# Mutating an antibody Fv against a winged helix-turn-helix regulator

The starting design was an antibody Fv set against a winged helix-turn-helix transcriptional regulator from Eubacteriales. All structures and binding effects here were predicted by computation, and none was measured.

Target sequence: MNYIKLNKDINEVSINGKNISLTNQEAALLEALMENPDTTLSRDSLLKDVWGYKSAGVTRTVDVHIQRLRRKIGTDMIETVHRCGYRLNLDPS

Starting design: VH: EVQLQQSGPELVKPGASVKMSCKASGYDFNTNPIHWVKQKPGQGLEWIGYIRPLYGSTKYNEKFKGKATLTSDKSSSTAYMELSSLASEDSAVYYCARFNNEEGLDYWGQGTLVTVSA VL: NIMMTQSPSSLAVSAGEKVTMSCKSSQSLLYDDDEENFLAWYQQKPGQSPKLLIYWASTRYSGVPDRFTGSGSGTDFTLTISSVQAEDLAVYYCHQDYKGYTFGGGTKLEIK

The two are predicted to dock like this:
């Protein structure tokens, strides 16, 4: 099980003791996933919650930021759930 | 029309607390963060923090942790900021502003003047 | 923490003149794989609340006259007013929202 600690006020995440700097959007996206562990969050839900978008046509923003977040924290903790959205999984093995 | 209406000026004594309000209208209050900004007389703008009303998520400037507390009430479309342990350096105008997507602070309240006087 | 430095702190020009002012960040405001810089410009006229002018370094907010132009990328940004009008008397603030939220110290524009 991975240990993850987000200090959102300084945009820093600790992954198993290793500190990583995040942008505002990456930190907000990670916060949303961490507040709903093992829960699939839809692209529309993430757009509303993280970006405040009302228009359904901008879901690519979520995908881009998920990819950015995966590059920083590793690909195995953020799970794509086909046709449903994204989910944080702290025990991906 | 998007509007942010702030509560009126406050004259308070050192050591007291004040809670000010920012009432939103003209949009769905839950869709955008409300940011708070301090401006001392004749000085620049200083970011305090924000609240996302949907789940009450907050973010603070480290300088204002323990000084400012941000809350909101979805049913009245109102954001609040409480300032505690007031001192003379807290005398300022305090603005609330809506953050629009990734663009910026597009609508601002008129400001709440707080004066801390002995 | 990203620091924002504006220069000059103040300037005065005649109506109709071109004005430029500088904003520098201590870190790049550009995403690695995006063209967008997370830099905004705000105008605050005397006795008024700030008003959004420019976002993403160069995109004018709705209703902003085209005499206002934002430019620059990375760490160096410029706000230009191509023909200053009397109503442009204000303090201008740059602001970053890349990591945290930071205003610059402001540039006060006066009209002679």
């Amino acid at each position: 099980m991975n240990y993850i600690k987000l200090n959102k006020d300084i945009n820093e995440v600790s992954i198993n003791g290793k500190n990583i700097s995040l942008t505002n959007q990456e930190a907000a996206l990670l916060e949303a996933l961490m507040e709903n562990p093992d829960t699939t969050l839809s692209r529309d839900s993430l757009l509303k919650d993280v970006w405040g978008y009302k228009s359904a046509g901008v879901t690519r923003t979520v995908d881009v930021h998920i990819q950015r977040l995966r590059r920083k924290i590793g690909t195995d903790m953020i799970e794509t759930v086909h046709r449903c959205g994204y989910r944080l999984n702290l025990d991906p093995s | 029309e998007v509007q942010l209406q702030q509560s009126g000026p406050e004259l308070v004594k050192p050591g007291a607390s004040v809670k000010m309000s920012c009432k939103a209208s003209g949009y769905d209050f839950n869709t955008n963060p409300i940011h708070w900004v301090k401006q001392k007389p004749g000085q620049g703008l200083e970011w305090i923090g924000y609240i996302r009303p949907l789940y009450g998520s907050t973010k603070y400037n480290e300088k204002f942790k323990g000084k400012a507390t941000l809350t909101s009430d979805k049913s009245s479309s109102t954001a609040y900021m409480e300032l505690s342990s007031l001192a003379s350096e807290d005398s300022a105008v305090y603005y609330c502003a809506r953050f629009n997507n990734e663009e910026g602070l597009d609508y601002w309240g008129q400001g709440t003047l707080v004066t801390v006087s002995a | 923490n990203i620091m924002m430095t504006q220069s000059p702190s103040s300037l005065a020009v005649s109506a109709g003149e071109k004005v430029t002012m500088s904003c520098k960040s201590s870190q790049s405001l550009l995403y690695d794989d995006d063209e967008e810089n997370f830099l905004a410009w705000y105008q605050q006229k005397p006795g008024q609340s700030p008003k959004l002018l420019i976002y993403w370094a160069s995109t004018r907010y709705s209703g902003v006259p085209d005499r206002f132009t934002g430019s620059g990328s990375g760490t160096d940004f410029t706000l230009t007013i191509s023909s200053v009008q009397a109503e442009d008397l204000a303090v201008y603030y740059c602001h970053q929202d890349y990591k945290g939220y930071t205003f610059g110290g402001g540039t006060k524009l006066e009209i002679k």

Numbering is sequential along each chain. Antibody residues carry HC (heavy chain) or LC (light chain), and residues without a prefix belong to the target.

CDR-H2 and the neighboring framework lay against the K8–N11 stretch and the helical residues E31 and D49. CDR-L3 ran along S21–N24, making several hydrogen bonds through its backbone. In CDR-L1, LC D33 and LC D34 formed salt bridges with R71 and R68. Each candidate was built on the baseline, meaning the best design up to that point, and compared with it.

## 1. HC R52T + LC K99N

This pair was computed to be strongly unfavorable. HC R52 had hydrogen-bonded to the D49 backbone, while LC K99 had bonded to S21 and rested on L22 and T23. Both replacements were shorter and uncharged, but the candidate could not be placed reliably, so the cause stayed unclear.

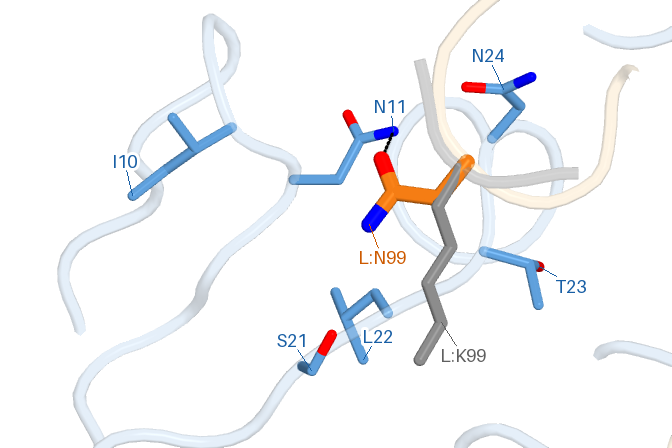
LC K99N near target S21, L22 and T23, with the old side chain gray, the new one orange and target residues blue. The close-ups each come from a single predicted structure, whose polar contacts are dashed; the text goes by what most predictions agree on, which may be fewer bonds.

## 2. HC L54M + LC Y31F + LC D33Q

By the model, this candidate was far less likely to bind, and its position on the target was uncertain. HC L54 had only grazed D49. LC Y31F removed the hydroxyl from a ring lying on T23 and R68, and LC D33Q removed the charge paired with R71.

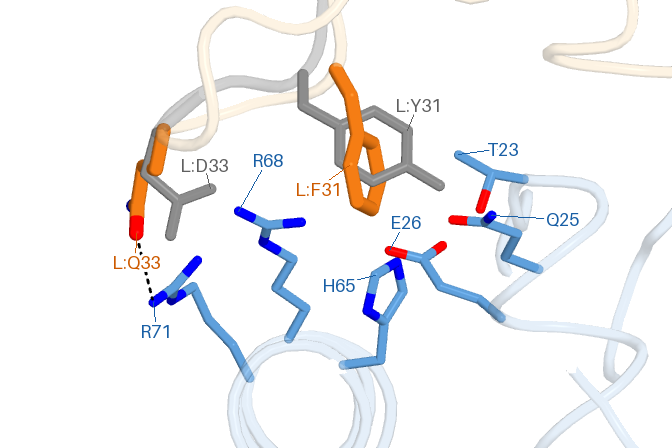
LC Y31F and LC D33Q with target T23, R68 and R71.

## 3. HC R52N + HC N101S + LC D33E

Predicted binding was about unchanged, and the baseline stayed. HC N101 had scarcely reached W51 and G52, whereas the smaller serine packed on W51 and hydrogen-bonded to Q25 and the backbone of V50 and W51. Meanwhile, HC N52 lost the bond to D49 and LC E33 lost the bridge to R71. Gains and losses may have cancelled.

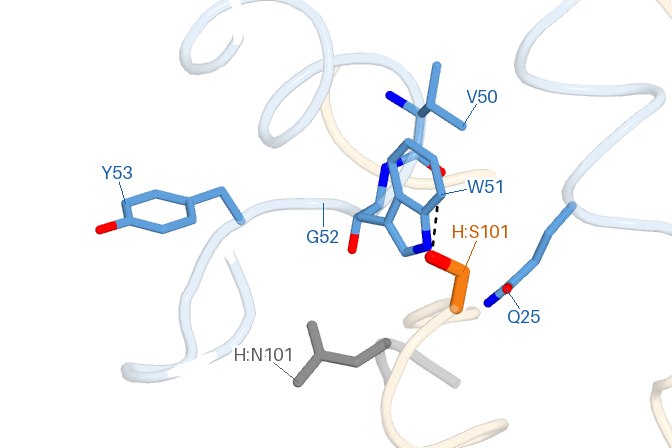
HC N101S beside target Q25, V50 and W51.

## 4. HC T58V + LC D33G + LC Y98M

The model rated this trio unfavorable and found no dependable binding arrangement. Glycine could not replace the salt bridge from LC D33 to R71. HC T58 and LC Y98 had bonded to K8 and N24 through backbone atoms, which any replacement retains, though the tyrosine had also leaned on T23.

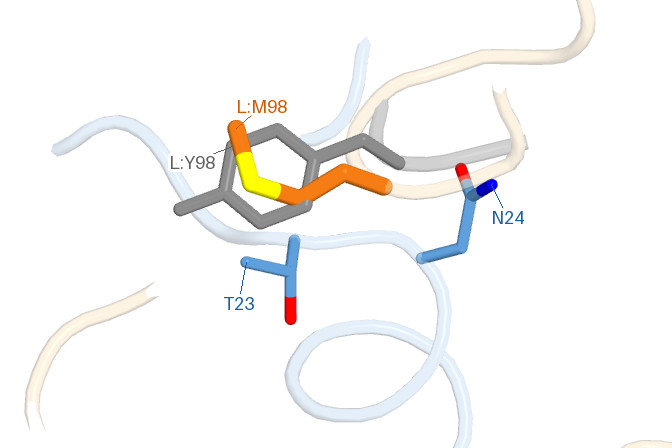
LC Y98M next to target T23 and N24.

## 5. HC R52W + LC Y31L + LC G100R

Binding became less likely, by the model. The mutations put a bulky ring where HC R52 had bonded to D49, removed the LC Y31 ring from T23 and R68, and added a long, charged side chain where LC G100 met N24. Without a trustworthy complex, none could be singled out.

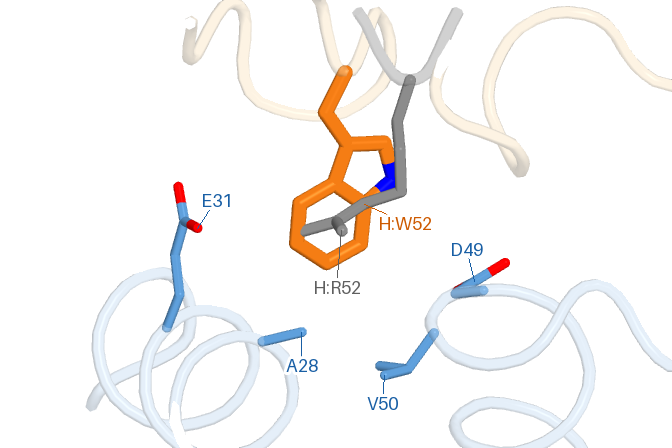
HC R52W among target A28, E31, D49 and V50.

## 6. HC N101G + LC Y98L

This pair was computed to be favorable and became the baseline. Where the asparagine had made only a glancing contact, HC G101 used its backbone to hydrogen-bond with Q25 and W51. Together with the earlier serine, this suggested that a small residue let CDR-H3 approach more closely. LC L98 kept the tyrosine's contacts with T23 and N24, and CDR-H1 gained packing on K48, G52 and Y53.

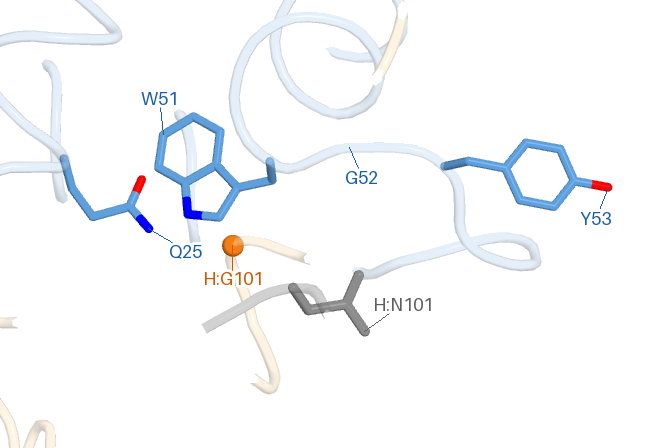
HC N101G beside target Q25, W51 and G52.

## 7. HC T31I + LC L98Y

The candidate was less likely to bind, by the model. HC T31 had packed on K48, G52 and Y53 and hydrogen-bonded to the Y53 backbone. Isoleucine, lacking a hydroxyl, kept only K48 and G52, and HC Y27 and HC N32 also let go of Y53. The restored LC Y98 made the same contacts as leucine, so the visible loss was around Y53.

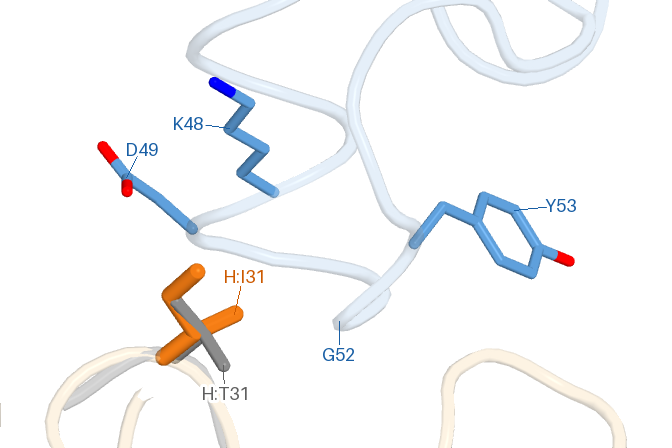
HC T31I facing target K48, G52 and Y53.

## 8. HC Y55M + HC S57K + HC K59Q

These CDR-H2 mutations were computed to be highly unfavorable. HC Y55 had covered E31, A32 and E35, but methionine lay on D49 instead. HC K57 traded the serine's hydrogen bond to E31 for packing and a salt bridge with E35. HC Q59 kept the bond to K8 and lost those to D9 and N11. One new ion pair apparently could not offset these losses.

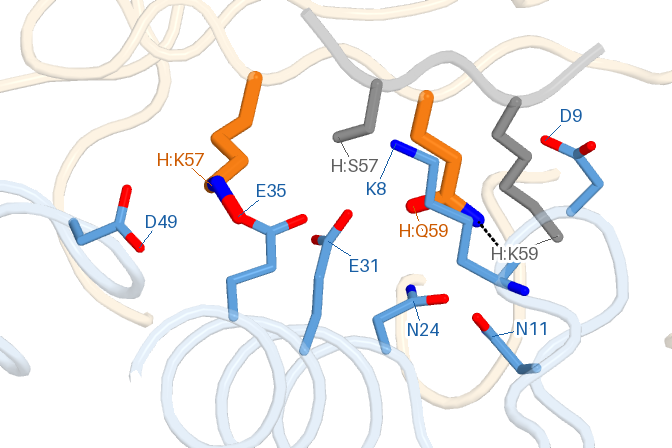
HC K59Q and HC S57K with target K8, D9, N11, E31 and E35.

## 9. HC L54R + HC E102W + LC G100H

The model found this candidate more likely to bind, and all three mutations were carried forward. HC R54 turned simple packing on D49 into a salt bridge. HC W102 gave up the glutamate's bridge to K54 but spread over N24, Q25, W51 and K54 and bonded to the V50 backbone, as suits a broad ring with a hydrogen-bond donor. LC H100 kept the backbone bond to N24 and added packing on I10 and N11. Each added contacts, so the credit could not be divided.

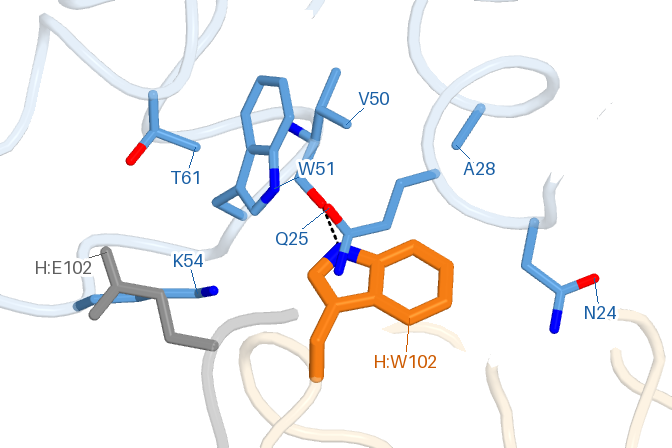
HC E102W among target N24, Q25, V50, W51 and K54.

## 10. HC Y55M + LC L98S

The computed effect was large and unfavorable. HC Y55 had been packing on E31, A32, E35 and D49 and hydrogen-bonding to N36 and D49. Methionine, with neither ring nor hydroxyl, kept only the packing on E35 and D49. LC S98 retained the backbone bond to N24 but no longer covered T23, and HC R52 lost its bridge to D49.

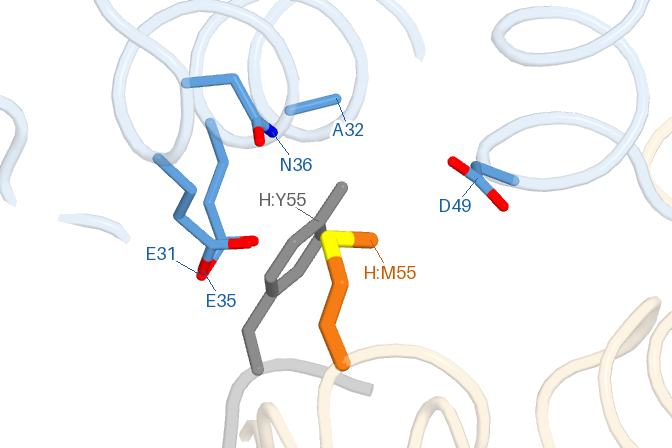
HC Y55M against target E31, A32, E35, N36 and D49.

## 11. LC Y31I + LC F38L

The model saw essentially no difference, and the baseline was kept. LC Y31 had packed on T23 and R68 and bonded to E26, and LC F38 had rested on Q25. Their aliphatic replacements only brushed R68 and Q25, so these rings seemed to contribute little at this stage.

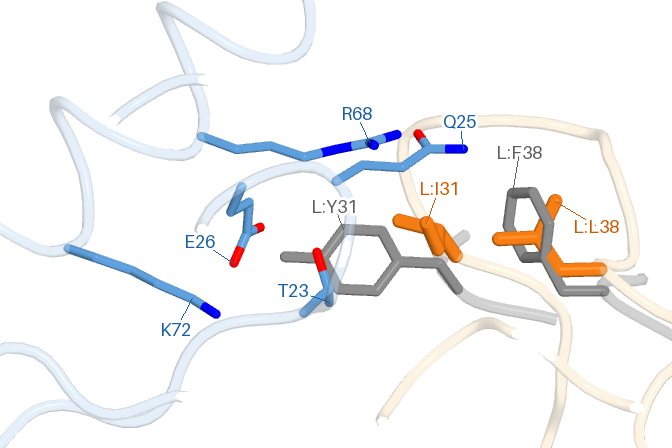
LC Y31I and LC F38L near target T23, Q25, E26 and R68.

## 12. HC T31G + HC Y50F + LC Y31R

This combination was computed to be unfavorable. HC position 31 was only loosely engaged before and after. Without its hydroxyl, HC F50 lost both the hydrogen bond and the packing with K8. LC R31 exchanged the tyrosine's contacts for bonds to Q25 and H65, but brought a positive charge close to R68, a plausible source of repulsion.

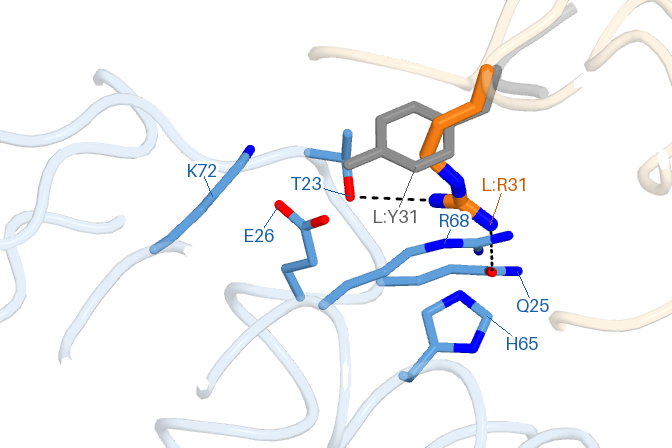
LC Y31R near target Q25, H65 and R68.

## 13. HC W102E + LC F38Q

By the model, these mutations made binding less likely. Glutamate lost the tryptophan's broad packing and its bond to V50, and only grazed W51. LC Q38 left Q25, while CDR-H2 lost contacts with K8 and D49. Since weakening the LC F38 contact had been tolerated in candidate 11, the tryptophan was probably the greater loss.

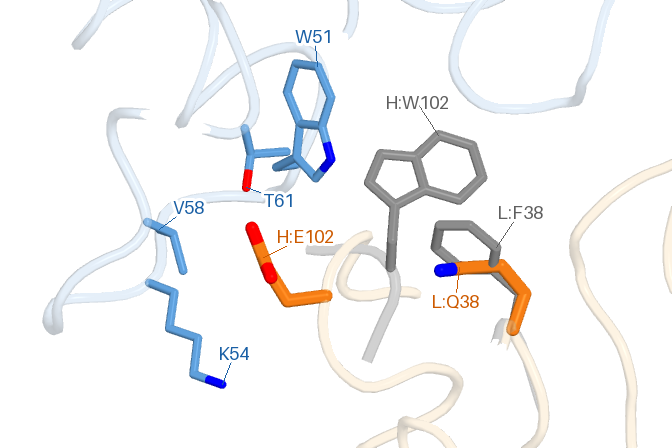
HC W102E and LC F38Q with target W51 and K54, the old binder laid onto the new pose.

## 14. HC T31I + HC N32P + HC L105F

This trio was favorable in the computation and became the baseline. HC I31 packed on K48, G52 and Y53, where threonine had by now only skimmed K48. HC P32 lay on Y53, whereas the asparagine had had no stable partner. HC Y27, HC D28 and HC N100 also engaged Y53, and HC position 105 had no lasting target contact before or after.

HC T31I had been part of a setback in candidate 7, so context seemed to matter. This time the threonine had no hydrogen bond to lose, and proline may have helped shape the loop.

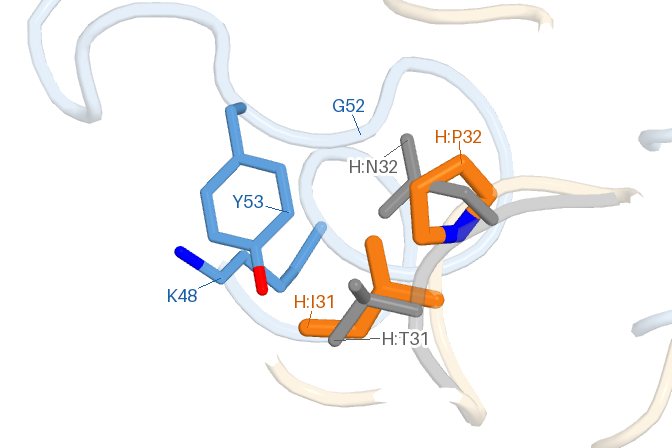
HC T31I and HC N32P against target K48, G52 and Y53.

## 15. HC R52W + LC E35I + LC L98G

The candidate was much less likely to bind, by the model. HC R52 had been bridging both E31 and D49 and bonding to the A28 backbone. Tryptophan offered only packing, on A28, E31 and V50, and nearby HC Y55 lost its hold on E31 and D49. LC I35 dropped the glutamate's salt bridge to R68, and LC G98 kept its N24 bond but uncovered T23.

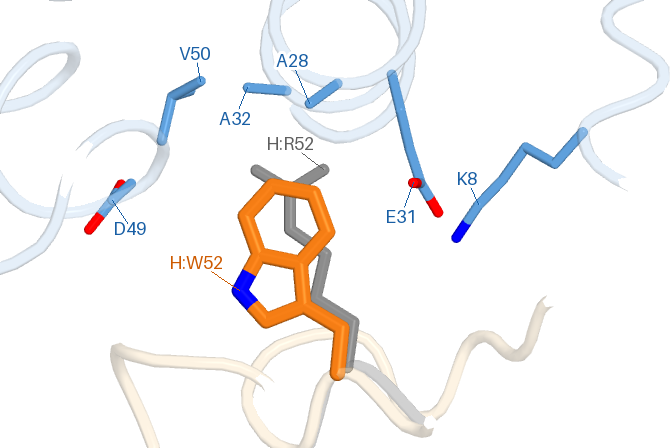
HC R52W near target A28, E31, D49 and V50.

## 16. HC W102D + LC Y101S

This pair was computed to be very unfavorable, with no convincing placement on the target. HC W102 had covered N24, Q25, A28 and W51, and LC Y101 had also packed on N24. Swapping both rings for small polar groups probably left that patch poorly filled.

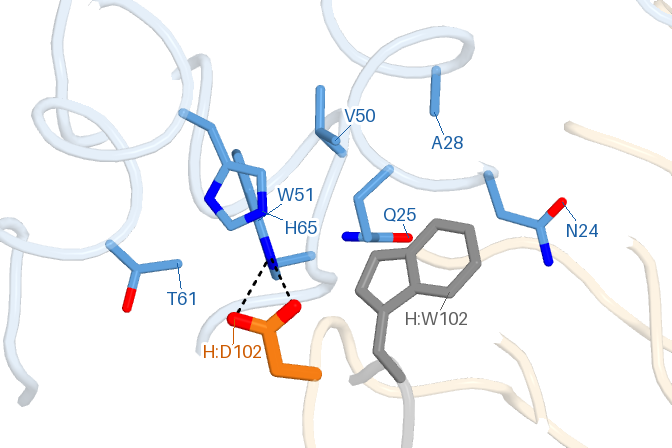
HC W102D near target N24, Q25, A28 and W51.

## 17. HC Y27V + LC Y31R

The modelled likelihood of binding fell sharply. HC V27 still packed on Y53 as the tyrosine had, though HC I31 lost that contact. LC R31 again gave up T23 and E26 for bonds to Q25 and H65 and sat close to R68. Isoleucine had been tolerated here, so the added charge was a likelier problem than the missing ring.

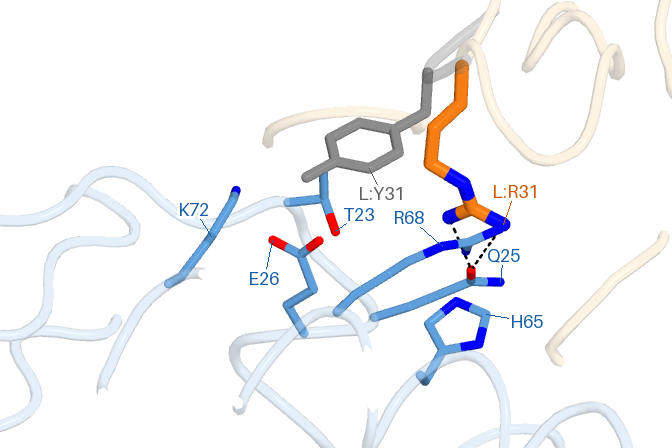
LC Y31R among target T23, Q25, E26, H65 and R68.

## 18. HC Y55I + HC W102D + LC H100G

The model made this candidate far less likely to bind. HC I55 retained only a faint contact with D49 out of the tyrosine's network, and LC G100 kept its N24 bond but lost I10 and N11. HC D102 left the tryptophan's site to form a salt bridge with K54 and hydrogen bonds with S55. Those polar gains apparently could not replace the lost packing.

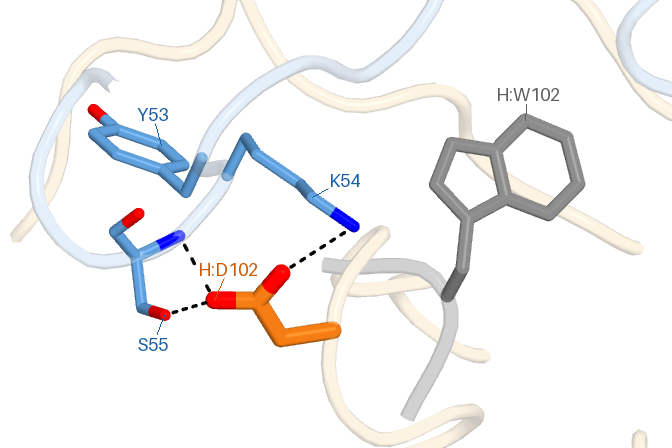
HC W102D with target K54 and S55, the old binder laid onto the new pose.

## The resulting design

Candidate 14 was the best overall, carrying HC T31I + HC N32P + HC L54R + HC N101G + HC E102W + HC L105F + LC Y98L + LC G100H. By the model, it was far more likely to bind than the starting design, and its interface was predicted with confidence.

Final design: VH: EVQLQQSGPELVKPGASVKMSCKASGYDFNIPPIHWVKQKPGQGLEWIGYIRPRYGSTKYNEKFKGKATLTSDKSSSTAYMELSSLASEDSAVYYCARFNGWEGFDYWGQGTLVTVSA VL: NIMMTQSPSSLAVSAGEKVTMSCKSSQSLLYDDDEENFLAWYQQKPGQSPKLLIYWASTRYSGVPDRFTGSGSGTDFTLTISSVQAEDLAVYYCHQDLKHYTFGGGTKLEIK

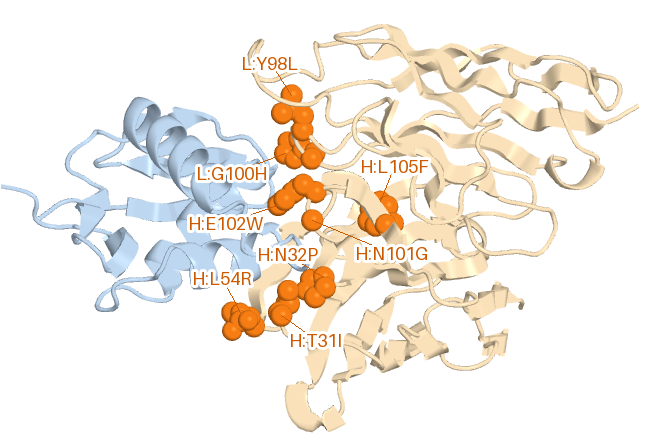
The whole final complex, with the target pale blue, the binder pale orange and side chains that differ from the start as orange spheres.

## What the predictions favored for this target

Mutations always came in groups, so these preferences are inferences. The predictions favored two aromatic anchors: HC W102 over N24, Q25, A28 and W51, beside a small residue at HC 101, and HC Y55 along E31, A32 and E35, with hydrogen bonds to N36 and D49. Around G52 and Y53, they favored the nonpolar pair HC I31 and HC P32.

The preferred charges complemented the target, with HC R52 facing E31 and D49, HC R54 facing D49, and CDR-L1 acids around R68. The K8–N11 stretch suited hydrogen-bonding side chains at HC Y50, HC S57 and HC K59, plus packing from LC H100. CDR-L3 held N24 largely through its backbone, with LC L98 large enough to cover T23.

The changes to avoid, as computed, were acids at HC 102, nonaromatic residues at HC 55, tryptophan at HC 52, very small residues at LC 98, and a positive charge at LC 31 next to R68.